Student: A phenylalanine in one loop of this target, a DUF7426 family protein from Rhodococcus fascians, is surrounded by side chains from helices 1 and 4 of a 72-residue minibinder.

Target: MADFADLDDMNFDLLLPWRGREWLVVEPTAKESERLRMLVFTDEMNGTAEVYEYRKLLGQTWNDLIDAGIGWSQLMHFSRAAMIWFTTTPEAAQHYWHLGKLVTLVDLDMLDTLVEKVSA

Starting binder: NNFDDELFLFKAYVLQVHLGKERLKRIIREYQEAEDPEEVIRKYYKQLKREQGSMSDPILRFLRELLRRIRA

Modelled complex:
Amino acid sequence: MADFADLDDMNFDLLLPWRGREWLVVEPTAKESERLRMLVFTDEMNGTAEVYEYRKLLGQTWNDLIDAGIGWSQLMHFSRAAMIWFTTTPEAAQHYWHLGKLVTLVDLDMLDTLVEKVSA
Amino acid sequence: NNFDDELFLFKAYVLQVHLGKERLKRIIREYQEAEDPEEVIRKYYKQLKREQGSMSDPILRFLRELLRRIRA
Repeated sequence: MADFADLDDMNFDLLLPWRGREWLVVEPTAKESERLRMLVFTDEMNGTAEVYEYRKLLGQTWNDLIDAGIGWSQLMHFSRAAMIWFTTTPEAAQHYWHLGKLVTLVDLDMLDTLVEKVSA
Repeated sequence: NNFDDELFLFKAYVLQVHLGKERLKRIIREYQEAEDPEEVIRKYYKQLKREQGSMSDPILRFLRELLRRIRA
């Protein structure tokens, strides 16, 4: 007979490194992850709405990062990586994390080059 | 560069993960070369609806915006 450990004993939370410390992002519910997945491609995901969603996703860690002095661009990168992790794939989130300066170096007229760089 | 461009590129990155790099490149090329670019979108609409389920409409909406900006 197969012996399955209780799924609730498994931890699927995300730990992301900044300033030599790991910062916890609690796994959202499946319902919340599905909602976020649908939102990424909408026009509603911009400006203040984007920040609200990241604040909700990160929970207390949002406030802790701000209190520790994280920069705004760093906070957005952190939040977007967490978003990809829980709504798309862990592999894509890790790749995105390494591309940290991508969005600051690319303009819209070079989108084909961006697509190739992101995939490399 | 401005920060609105950063969010747009983030969305484009996520789109590339969903569609795959090679398919997205084909869609872009077909759109740019087509006599009727809207036919390209209609072609991929049926395919994406079958593959992506509830995600198909959000994906297609952003894909259209991406293709429009590439032509600009």

Tutor: That is the target's F41. The structures and effects we discuss come from a structural model, so they are plausible predictions that no measurement has checked. Every mutation is in the binder and is made on the template, meaning the best design so far.

Student: Would Y13L with Q32M hurt how this binder sticks?

Tutor: Yes, it's predicted to hurt badly. On helix 1, Y13 lies against the target's I84, H95 and Y96, and hydrogen-bonds to H95 and the A92 backbone. Leucine has neither ring nor hydroxyl, and the variant finds no reliable placement. Q32, on helix 2, has no lasting contact, so Y13L is the likelier cause.

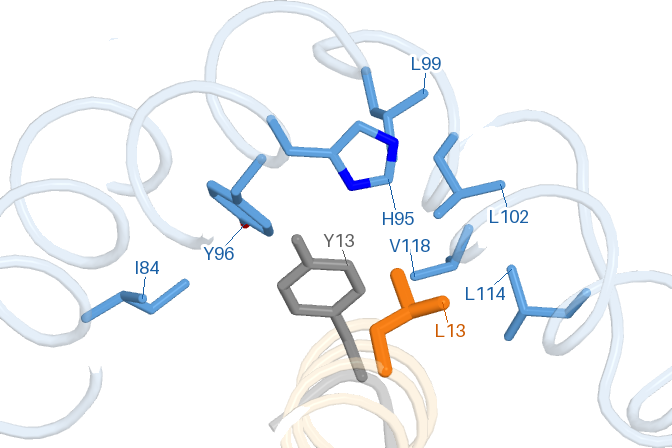
Y13L laid onto the template's pose near target I84, H95 and Y96, with the old side chain gray, the new one orange and target residues blue. Here and below, any dashes link polar atoms that lie close in one sampled model; the description keeps to bonds found in a majority of the models.

Student: Would the E6K, K21E, L24I variant hurt the binder's grip?

Tutor: Yes, it should weaken binding greatly. E6, on helix 1, forms a salt bridge with the target's R80, and lysine would set like charges together. That may explain why no clear binding mode emerges, since K21 and L24, on helix 2, have no regular contacts to lose here.

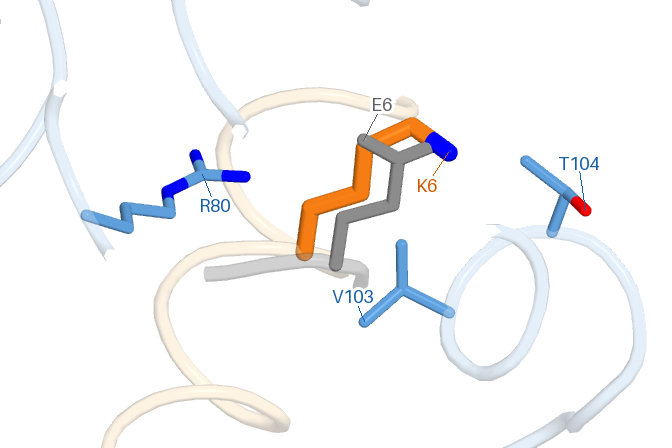
E6K laid onto the template's pose near target R80, V103 and T104.

Student: Should I prioritize H18Y with E65K when choosing binders to make?

Tutor: Yes; predicted binding rises, and this becomes the template. H18, on helix 1, touches only the target's F41, while the larger tyrosine also reaches R37 and T88. On helix 4, E65 has no partner, but lysine pairs with the target's D43. Either gain could be responsible, and the design improves although binder L9 leaves target V103.

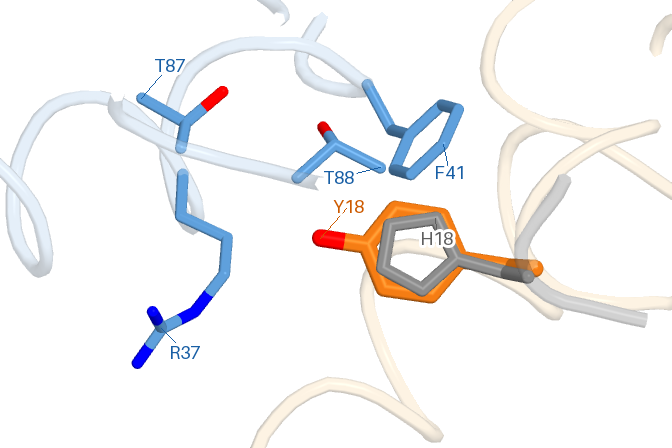
H18Y with target R37, F41, T87 and T88.

Student: Tell me if L15F, L24A and K25D compromise binding.

Tutor: Yes, severely, by prediction. In this template, L15 rests on target F41, L24 meets target M110, and K25 grazes target D109. Phenylalanine may crowd its neighbor, alanine offers less hydrophobic surface, and aspartate may repel D109. The variant has no dependable pose, so these remain inferences.

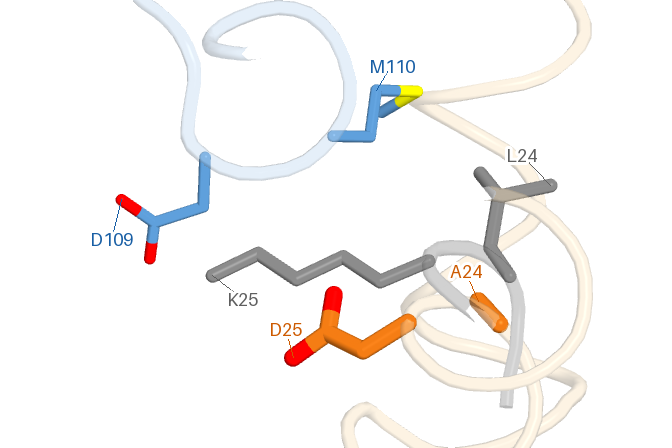
K25D and L24A laid onto the template's pose near target D109 and M110.

Student: Give me a call on L7W, Y13R and Q16M: keep, cut, or indifferent?

Tutor: Cut; modelled binding is far worse, with no settled placement. All three are on helix 1. L7 fits against the target's M45, N46 and E50, where tryptophan may be too bulky. Arginine replaces the Y13 ring with a charge in largely hydrophobic surroundings. Q16 has no consistent contact to lose.

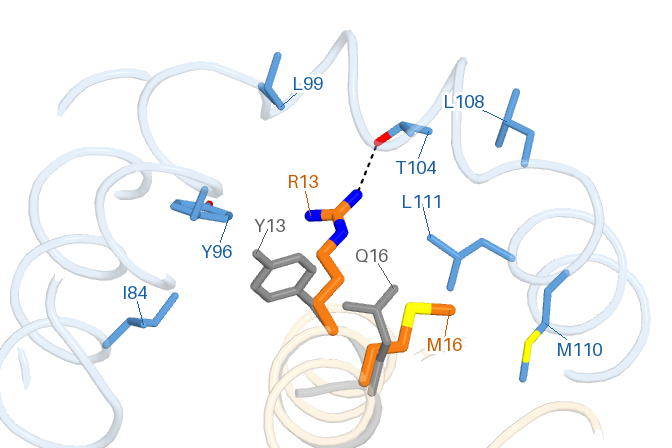
Y13R and Q16M with target I84, Y96, L99 and M110.

Student: Would L7K, L15A and M55I hurt how it sticks?

Tutor: Yes, they're predicted to hurt a great deal. Lysine might seem suited to the target's E50, but no trustworthy pose supports that pairing. Alanine probably gives up L15's packing on target F41, and branched isoleucine on helix 4 may not follow M55 across target R37, M38 and F41.

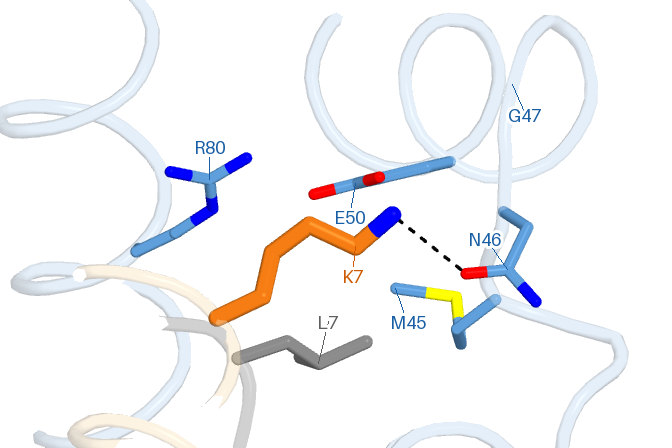
L7K with target M45, N46 and E50.

Student: Would the L7Y, L15H, I70V variant loosen its grip?

Tutor: Yes, binding should be much weaker, and the binder's position becomes uncertain. Position 7 again receives a large ring, histidine brings polarity beside target F41, and valine shortens the helix 4 side chain that meets target L114. Any of these could contribute.

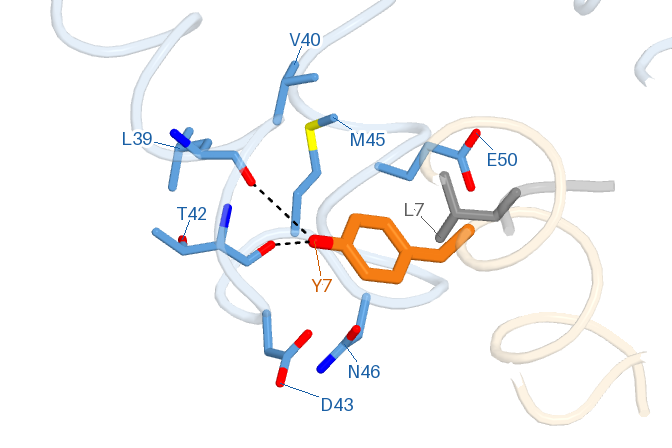
L7Y with target V40, M45, N46 and E50.

Student: Should I prioritize F3P, L7V and M55L?

Tutor: Yes; computed binding improves, making this the template. F3 leans on target W72, whereas proline, often comfortable at a helix's start, sits on target G47. V7 keeps target N46 and E50 but releases M45, and L55 retains only target M38. Binder D4 and Y18 gain hydrogen bonds to the target backbone at G47 and T87, respectively, and binder F8 reaches target V118, though binder P58 leaves target F41. Smaller side chains may let helix 1 seat better, but no single mutation can take the credit.

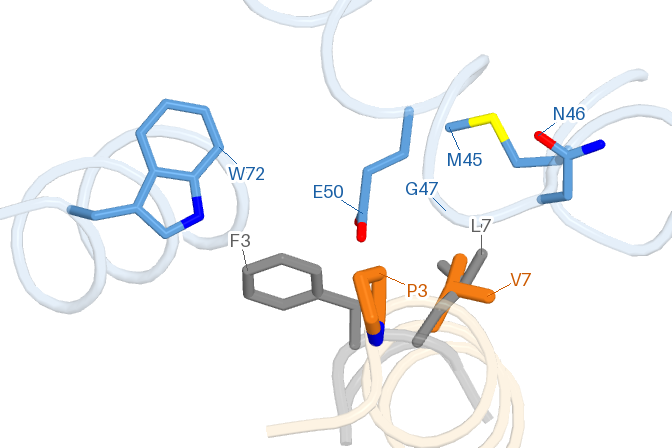
L7V and F3P with target M45, N46, G47, E50 and W72.

Student: Tell me if R69D with I70Q compromises binding.

Tutor: Yes, binding is expected to suffer. On helix 4, R69 lies against target V118, while the shorter aspartate only brushes target K117. Glutamine still meets target L114, but its polar amide is probably a poorer match for leucine than isoleucine is.

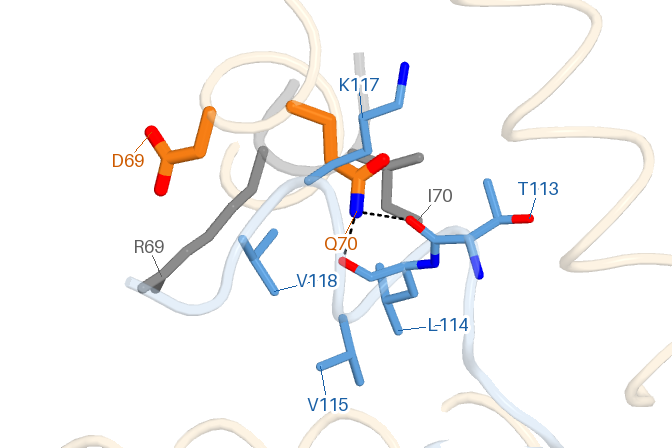
I70Q and R69D with target L114, K117 and V118.

Student: Keep, cut, or indifferent on V7S, S54P and I59M?

Tutor: Cut; predicted binding worsens. Locally, the changes look reasonable: serine hydrogen-bonds to target E50, proline in a binder loop firms up a marginal contact with target M38, and methionine stays on target F41. However, binder D4 loses its bond to target G47, and binder K25 loses the salt bridge it makes with target D109 in this template. Those losses may outweigh the gains.

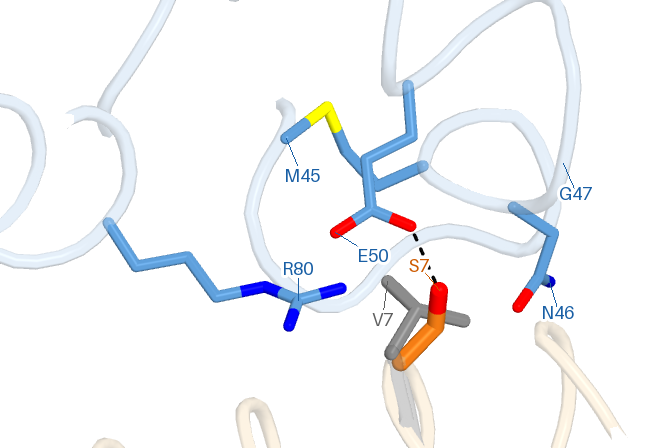
V7S with target N46, G47 and E50.

Student: Would D5A with L48I hurt how it sticks?

Tutor: Yes, it's predicted to hurt. D5, on helix 1, rests against target V118, which alanine hardly reaches. The binder's K25 bridge and R69 packing also go. Position 48, on helix 3, stays off the interface with either side chain, so any effect there is presumably indirect.

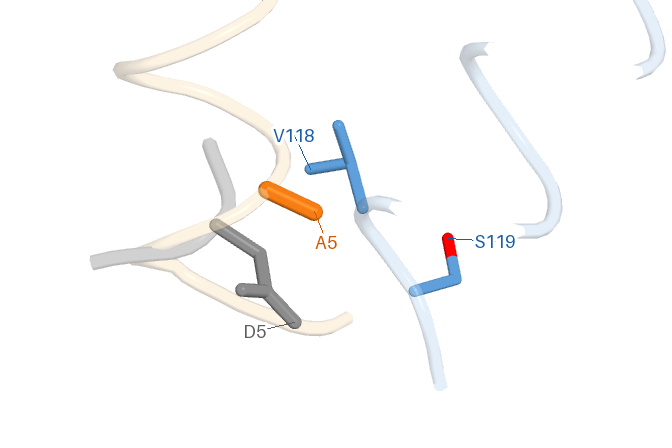
D5A with target V118 and S119.

Student: Would the D5S, K25R variant hurt its grip?

Tutor: Yes, it should weaken binding sharply. Serine holds on to target V118 and even bonds to its backbone. Arginine, despite keeping the charge, fails to pair with target D109. Helix 1 also loses hydrogen bonds from D4 and Y13 to the target backbone at G47 and Y96, suggesting a wider disturbance.

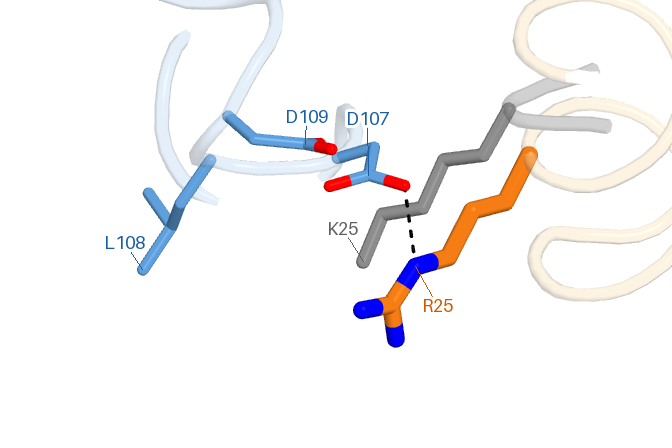
K25R with target D107, L108 and D109.

Student: Should I prioritize P3I, I59M and K65R?

Tutor: No; modelled binding falls steeply. M59 and R65 preserve the contacts with target F41 and D43, but isoleucine only skims target G47 and E50. The D4 and Y13 bonds to target G47 and Y96 vanish again, as does the binder's K25 bridge. Proline may help position the start of helix 1.

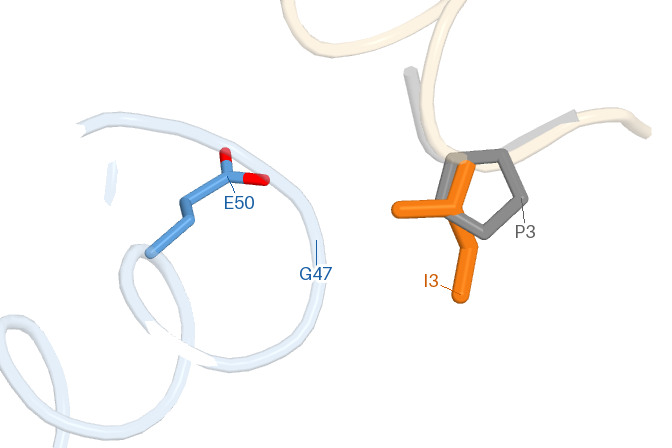
P3I with target G47 and E50.

Student: Tell me if Y13I with V17F compromises binding.

Tutor: Yes, the predicted loss is large. Isoleucine keeps target Y96 and L99 but gives up I84, H95, L105 and all the tyrosine's hydrogen bonds. One helical turn along, V17 sits on target T88 and A92, while phenylalanine meets E91 and A92. The binder shifts, perhaps because it loses an anchor and gains bulk nearby.

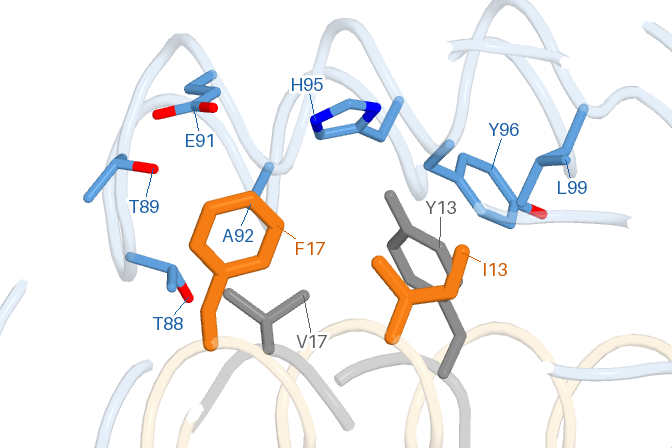
Y13I and V17F with target T88, E91, A92, H95, Y96 and L99.

Student: What's your call on Y18I with I59V?

Tutor: Cut; binding should be far worse. Both new side chains still touch target F41, but isoleucine loses the tyrosine's reach to target T88 and its bond to the T87 backbone. Binder F10 and Y13 also lose contacts around target H95 and Y96. Touching F41 alone appears insufficient.

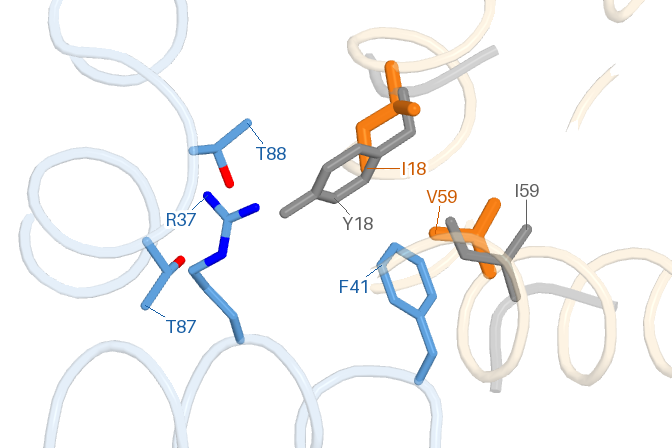
Y18I and I59V with target F41, T87 and T88.

Student: Would V7L with I59M hurt how it sticks?

Tutor: Yes, it's expected to hurt. Both positions keep their partners, yet binder D4, Y13 and Y18 lose their bonds to the target backbone at G47, Y96 and T87. The longer leucine may unseat helix 1 a little. However, every design containing I59M fares worse, so methionine could also be responsible.

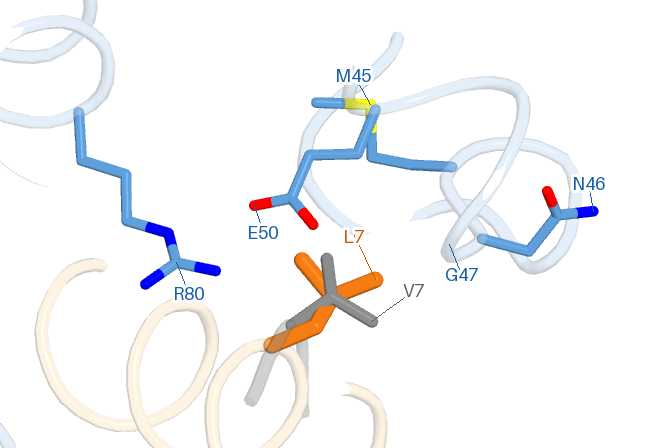
V7L with target N46, G47 and E50.

Student: Would the K21R, L55E variant hurt its grip?

Tutor: Yes, computed binding weakens greatly. K21 lies against target D107 in this template, whereas arginine only grazes D107 and L108. Glutamate scarcely reaches target M38, a hydrophobic partner that likely suits leucine better. Binder F10 and Y13 also lose interactions with target Y96.

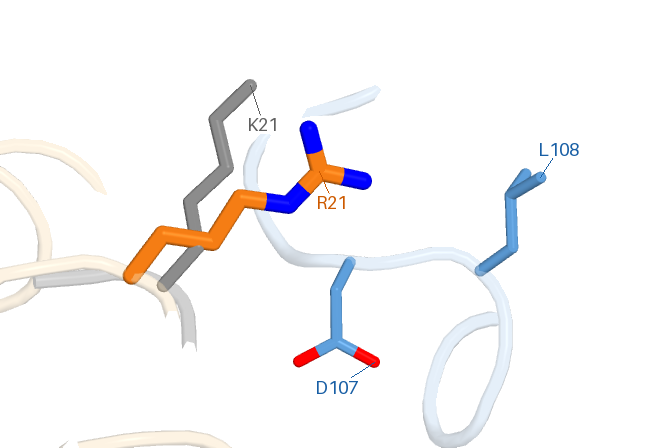
K21R with target D107 and L108.

Student: Which design comes out best overall?

Tutor: The one carrying F3P, L7V, H18Y, M55L and E65K. It is predicted to bind far better than the start, with a confidently modelled interface.

Its sequence: NNPDDEVFLFKAYVLQVYLGKERLKRIIREYQEAEDPEEVIRKYYKQLKREQGSLSDPILRFLRKLLRRIRA

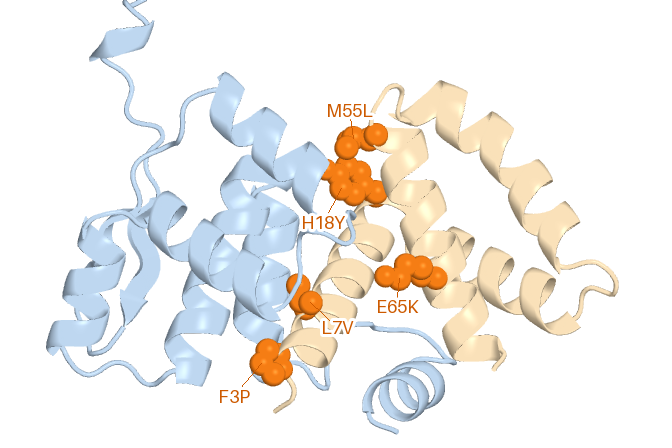
The whole final complex, with the target pale blue, the binder pale orange and side chains that differ from the start as orange spheres.

Student: So what does this target want from a binder?

Tutor: The predictions favor an interface carried by helix 1. Tyrosines at binder positions 13 and 18 combine ring packing with hydrogen bonds to the target backbone. Binder F10 lies against target R80, M83, I84 and Y96, and binder K11 bonds to the backbone of target T42 and M45, though neither position is varied here. Around target F41, the favored binder residues are hydrophobic or aromatic: V14, L15, Y18, I59 and F62, with L55 on nearby target M38.

They also favor compact side chains, with proline at 3 and valine at 7 and 17, and a hydrophobic I70 against target L114. Charges should be complementary, with binder E6, K25 and K65 facing target R80, D109 and D43, respectively.

They disfavor replacing either tyrosine, putting large rings at 7, reversing those charges, or adding polar groups at 15, 55 and 70. Even lysine-to-arginine swaps appear only in poorer designs. Since the mutations always come in groups, each preference is an inference from combined changes.